The target was a tetratricopeptide SHNi-TPR domain-containing protein from Pseudoalteromonas.

Target sequence: MALIEQPESSIDTPLEYALAPWQYAIKTGNHAFQHGQFDSARDKYQSALNLAGHLLERFVKSEASDEQLTAIEHCCPALVVAAHNLADCFLALSKPERACQQLIEVHTAILHLVENASIEIVEIACHHLHKTRQELINFASCHPHLPELIEQVNMAMEGGFNRPHIVH

Starting binder: MSDEELLEELEERLAELEAEAEDDDDDDDDDAEHRRIQREALEGMRERIEEGDELAREIVEDVLTSGRPKEEVNALLAALLNFLPRAA

However plausible they look, these structures and binding effects were all computed, never measured.

## Mutant 1: A79→W

We began in the binder's fourth helix, where A79 rested against target L55. The A79→W variant showed reduced predicted binding and had no reliable pose. Tryptophan was probably too bulky for this spot, so the starting design remained our template, the best so far.

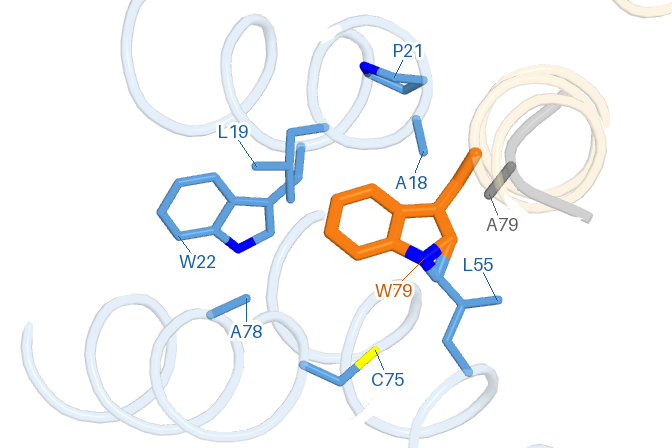
A79→W near target A18, P21 and L55, with the old side chain gray, the new one orange and target residues blue. The close-ups each come from a single predicted structure, whose polar contacts are dashed; the discussion ignores those that don't recur across predictions.

## Mutant 2: N82→D

Further along that helix, N82 lay against target Y17 and A18. Adding N82→D was predicted to make binding much weaker, and no dependable pose emerged. Aspartate is nearly the same shape as asparagine, so the likely trouble was its charge or the missing hydrogen-bond donor.

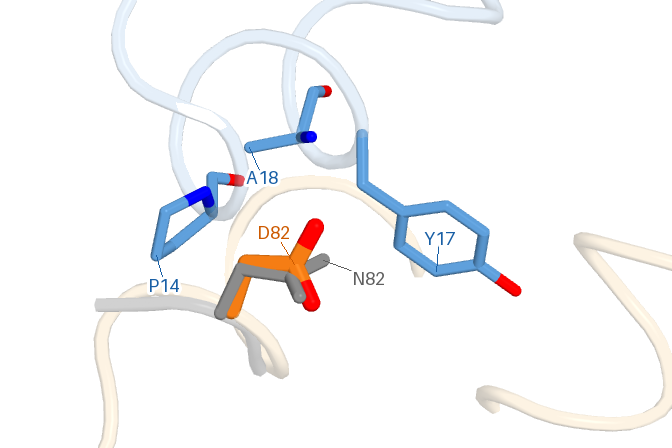
N82→D, overlaid on the template's pose beside target P14, Y17 and A18.

## Mutant 3: D31→M

Over in the second helix, D31 touched target Y24 and hydrogen-bonded to it. When D31→M was applied, predicted contact with the target weakened, leaving the pose uncertain. Methionine presumably made a poor substitute for that polar partner.

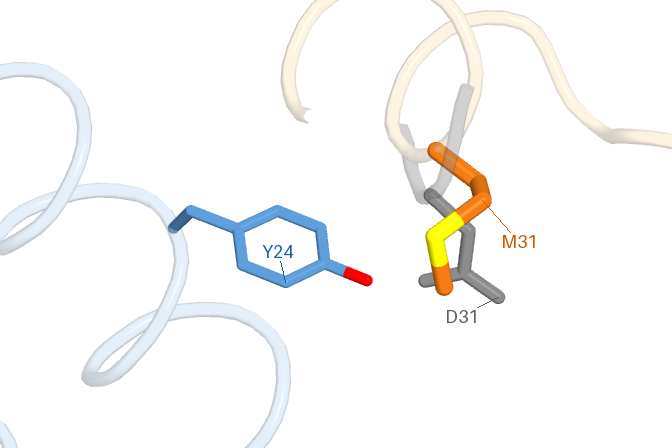
D31→M beside target Y24.

## Mutant 4: A79→S

Back we went to A79, the alanine against target L55. The A79→S variant showed improved predicted binding and became the template. Serine kept the L55 contact and hydrogen-bonded to the backbone of target A18, although binder I37 and E40 let go of target Y17. A hydroxyl apparently added a useful bond with little extra bulk.

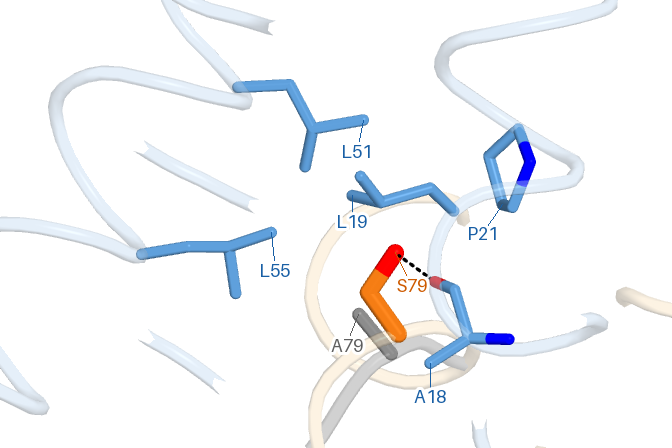
A79→S among target A18, L19, P21, L51 and L55.

## Mutant 5: D62→Q and S79→V

D62, in the third helix, formed a salt bridge with target R58, while S79 held target A18 and L55. Adding D62→Q and S79→V was expected to make binding much weaker, and the binder could not be placed reliably. One edit removed a charge and the other a hydroxyl; either could have been responsible.

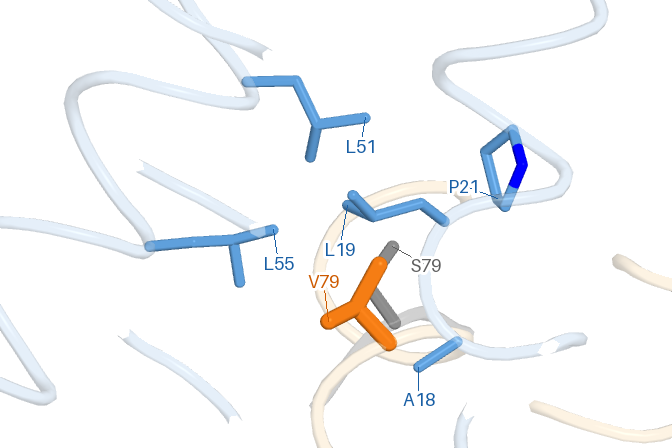
S79→V, overlaid on the template's pose near target A18 and L55.

## Mutant 6: D30→K and S79→A

In the second helix, D30 made a salt bridge to target K27, and S79 still bonded to target A18. When D30→K and S79→A were applied, modelled contact weakened sharply, with no trustworthy pose. Lysine facing lysine may have been repulsive, but the serine's bond was removed too, so we could not divide the blame.

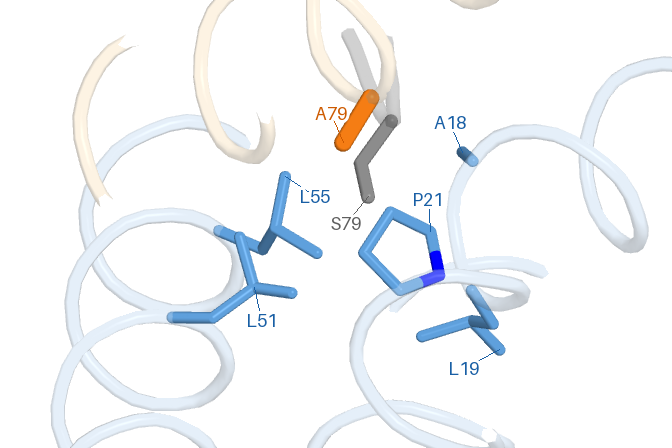
S79→A near target A18, P21 and L55.

## Mutant 7: D30→V and E72→Q

Here D30, the partner of target K27, changed along with fourth-helix E72, which hydrogen-bonded to target N50. The D30→V, E72→Q variant showed reduced predicted binding. V30 leaned on target Y24, binder D31 stopped packing there, and Q72 only grazed target S47, N50 and L51. Losing either polar link could plausibly have hurt.

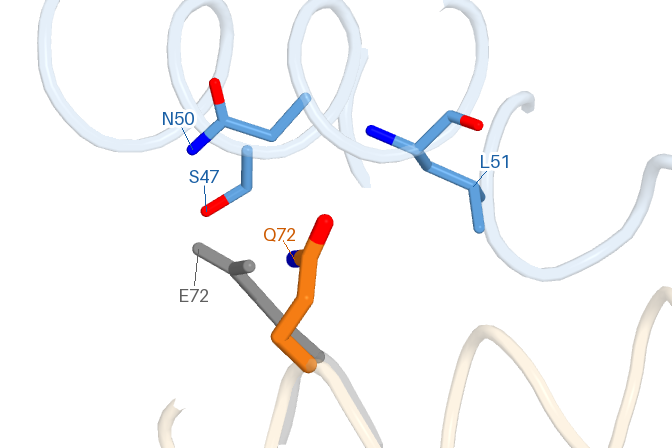
E72→Q beside target S47, N50 and L51.

## Mutant 8: E58→S and A75→S

Binder E58, in the third helix, had no consistent partner, while A75, in the fourth, sat against target P21 and L51. Adding E58→S and A75→S was predicted to make binding tighter, and both entered the template. Yet S58 found no regular partner either, and S75 kept only P21. The contacts explained neither the gain nor which edit produced it.

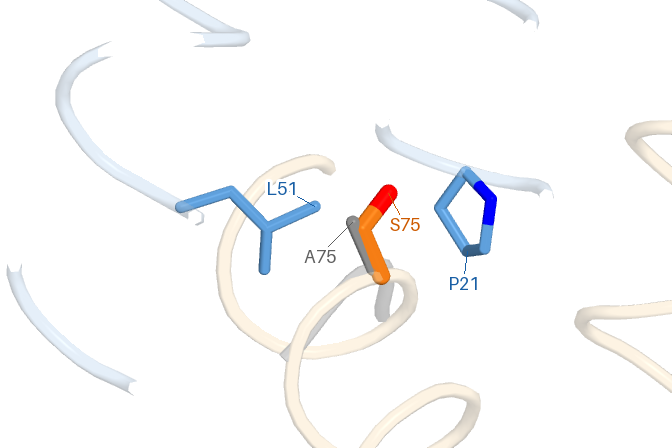
A75→S beside target P21 and L51.

## Mutant 9: S79→A and N82→G

S79 bonded to target A18, and N82 rested on target Y17 and A18. When S79→A and N82→G were applied, predicted contact persisted about unchanged, so we kept the template. A79 retained target L55, G82 merely brushed target L15 and A18, and binder D31 no longer packed against target Y24. Why those losses cost so little was unclear.

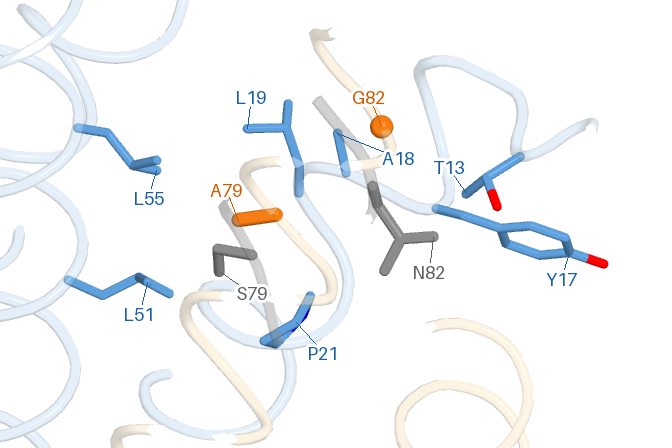
S79→A and N82→G near target Y17, A18 and L55.

## Mutant 10: R68→F

In the loop before the fourth helix, R68 lay against target H54 and hydrogen-bonded to it. The R68→F variant showed reduced predicted binding. The binder adopted a different pose, with F68 on target A20, P21 and Y24. Perhaps the aromatic ring favored that patch at the expense of the original fit.

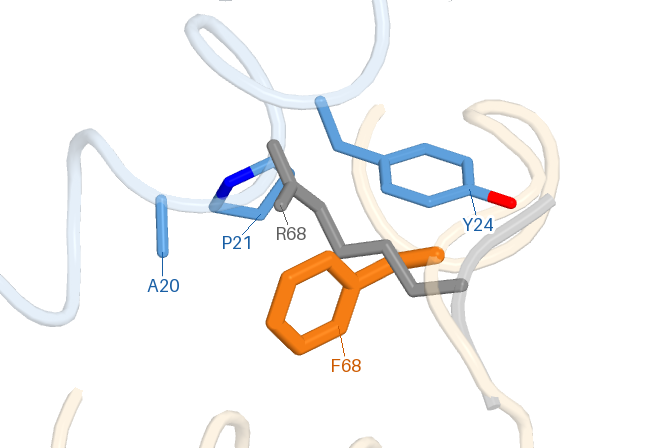
R68→F near target A20, P21 and Y24, with the old binder overlaid on the new pose.

## Mutant 11: R68→L

We stayed with R68, the loop residue bonded to target H54. Adding R68→L was predicted to make binding far tighter, giving us a new template. Leucine packed against H54 without the hydrogen bond, and binder P85 reached target E67. A compact, nonpolar side chain may have suited this loop better than arginine or a rigid ring, though the contacts hardly explained so large a gain.

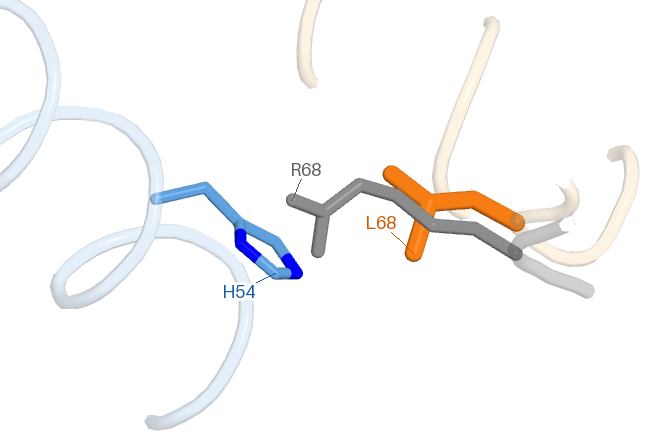
R68→L beside target H54.

## Mutant 12: F83→L

F83, in the fourth helix, nestled among target L15, A18, L19, F59, A71, H74 and C75. When F83→L was applied, computed contact weakened greatly. Leucine reached only A18 and F59, the pose shifted, and binder D62 lost its salt bridge to target R58, despite some new contacts elsewhere. This largely hydrophobic pocket seemed to need the full ring.

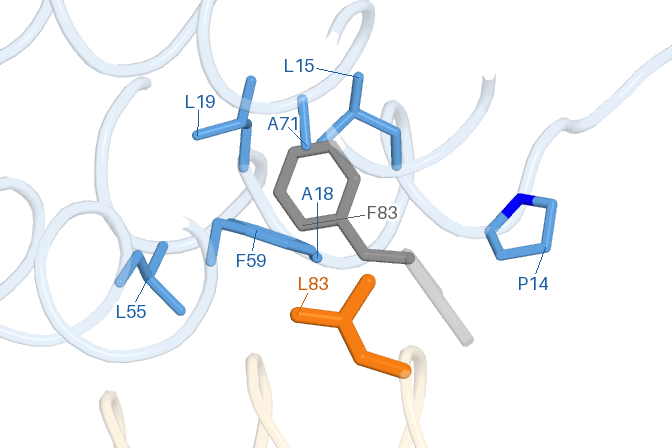
F83→L among target L15, A18, L19, F59 and A71.

## Mutant 13: S79→E

We returned to S79, tucked against target L55 and bonded to the backbone of target A18. The S79→E variant showed greatly reduced predicted binding and no convincing pose. Glutamate probably forced both length and charge into a tight, mostly nonpolar space.

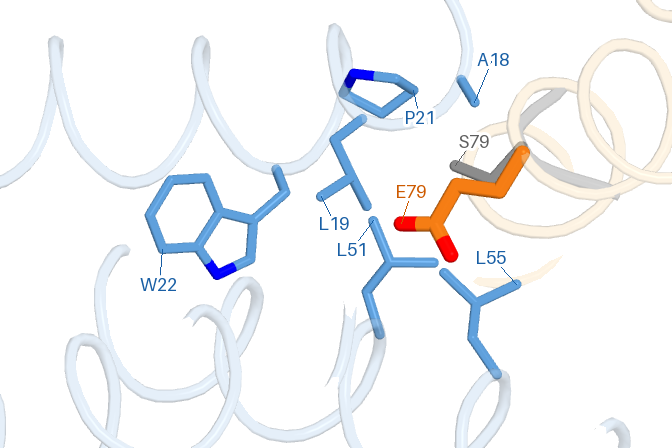
S79→E, overlaid on the template's pose near target A18, W22 and L55.

## Mutant 14: S79→K

Next came the opposite charge at that serine, between target A18 and L55. Adding S79→K was expected to make binding much weaker, again without a reliable pose. Taken with glutamate and tryptophan, lysine suggested that limited room mattered more than the sign of the charge.

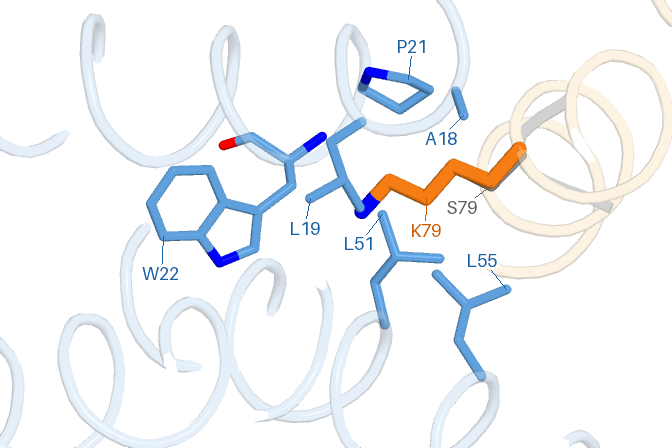
S79→K, overlaid on the template's pose near target A18, W22 and L55.

## Mutant 15: N82→I

In this template, N82 touched target Y17 and A18 and hydrogen-bonded to target T13 and the Y17 backbone. When N82→I was applied, predicted contact weakened. Isoleucine settled against target P14 and A18, and binder L80 lost target F59, among other rearrangements. Nonpolar packing apparently could not replace the amide's bonds, although glycine had been tolerated alongside S79→A.

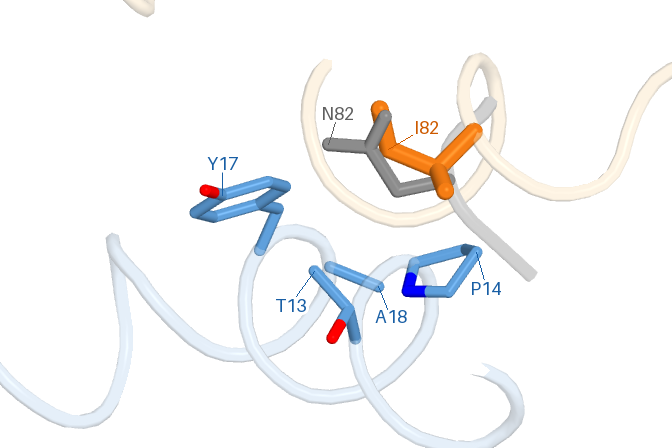
N82→I beside target T13, P14, Y17 and A18.

## Mutant 16: A78→L and N82→D

Binder A78, in the fourth helix, just skimmed target P21, while N82 bonded to target T13 and Y17. The A78→L, N82→D variant showed greatly reduced predicted binding, with an unresolved pose. Aspartate had already fared badly alone and may have been enough, so leucine's effect remained unknown.

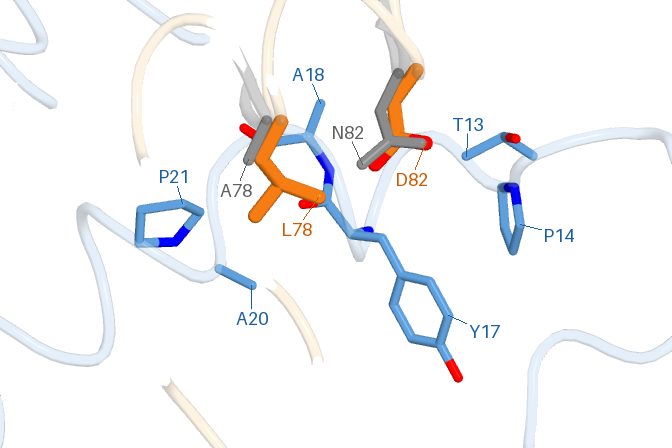
A78→L and N82→D, overlaid on the template's pose near target Y17, A18 and P21.

## Mutant 17: L80→Y

L80, also in the fourth helix, packed against target L55, R58 and F59. Adding L80→Y was predicted to make binding tighter, and it joined the template. Tyrosine kept those neighbors, packed against target H54 and hydrogen-bonded to its side chain and backbone. Binder S58 and I59 engaged target R58, and E72 bonded to target S47, while L68 left target H54 and D30 left target Y24. The ring likely preserved the packing while its hydroxyl reached a polar edge.

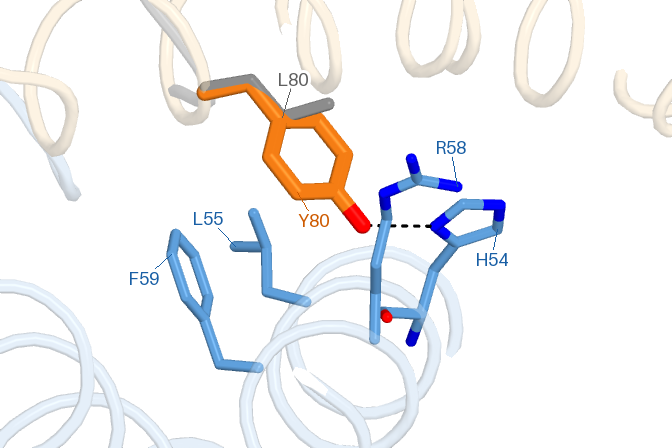
L80→Y among target H54, L55, R58 and F59.

## What this target wanted

That mutant was the best overall, carrying E58→S, R68→L, A75→S, A79→S and L80→Y. Its predicted binding was far better than the start's, and its interface was modelled with confidence.

Final binder: MSDEELLEELEERLAELEAEAEDDDDDDDDDAEHRRIQREALEGMRERIEEGDELARSIVEDVLTSGLPKEEVNSLLASYLNFLPRAA

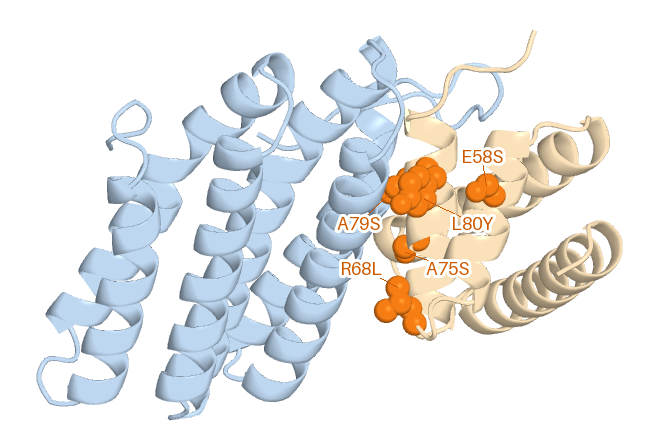
The final complex, with the target pale blue, the binder pale orange and side chains that differ from the start as orange spheres.

The predictions favored a binder anchored by its fourth helix: phenylalanine at 83 in the hydrophobic pocket, tyrosine at 80 reaching target H54, a small serine at 79 beside the target's A18 backbone, and a neutral amide at 82. Binder L76, never varied, lay across target L51, H54 and L55. In the preceding loop, leucine was preferred at 68, while the serines at 58 and 75 were supported only as a pair.

Around that core, the models favored keeping binder D31 on target Y24. Binder D30, D62 and E72 paired with target K27, R58 and N50, respectively, though none was tested alone. The edits to avoid, on these predictions, were bulk or charge at 79, aspartate or isoleucine at 82, phenylalanine at 68, and trading the ring at 83 for leucine.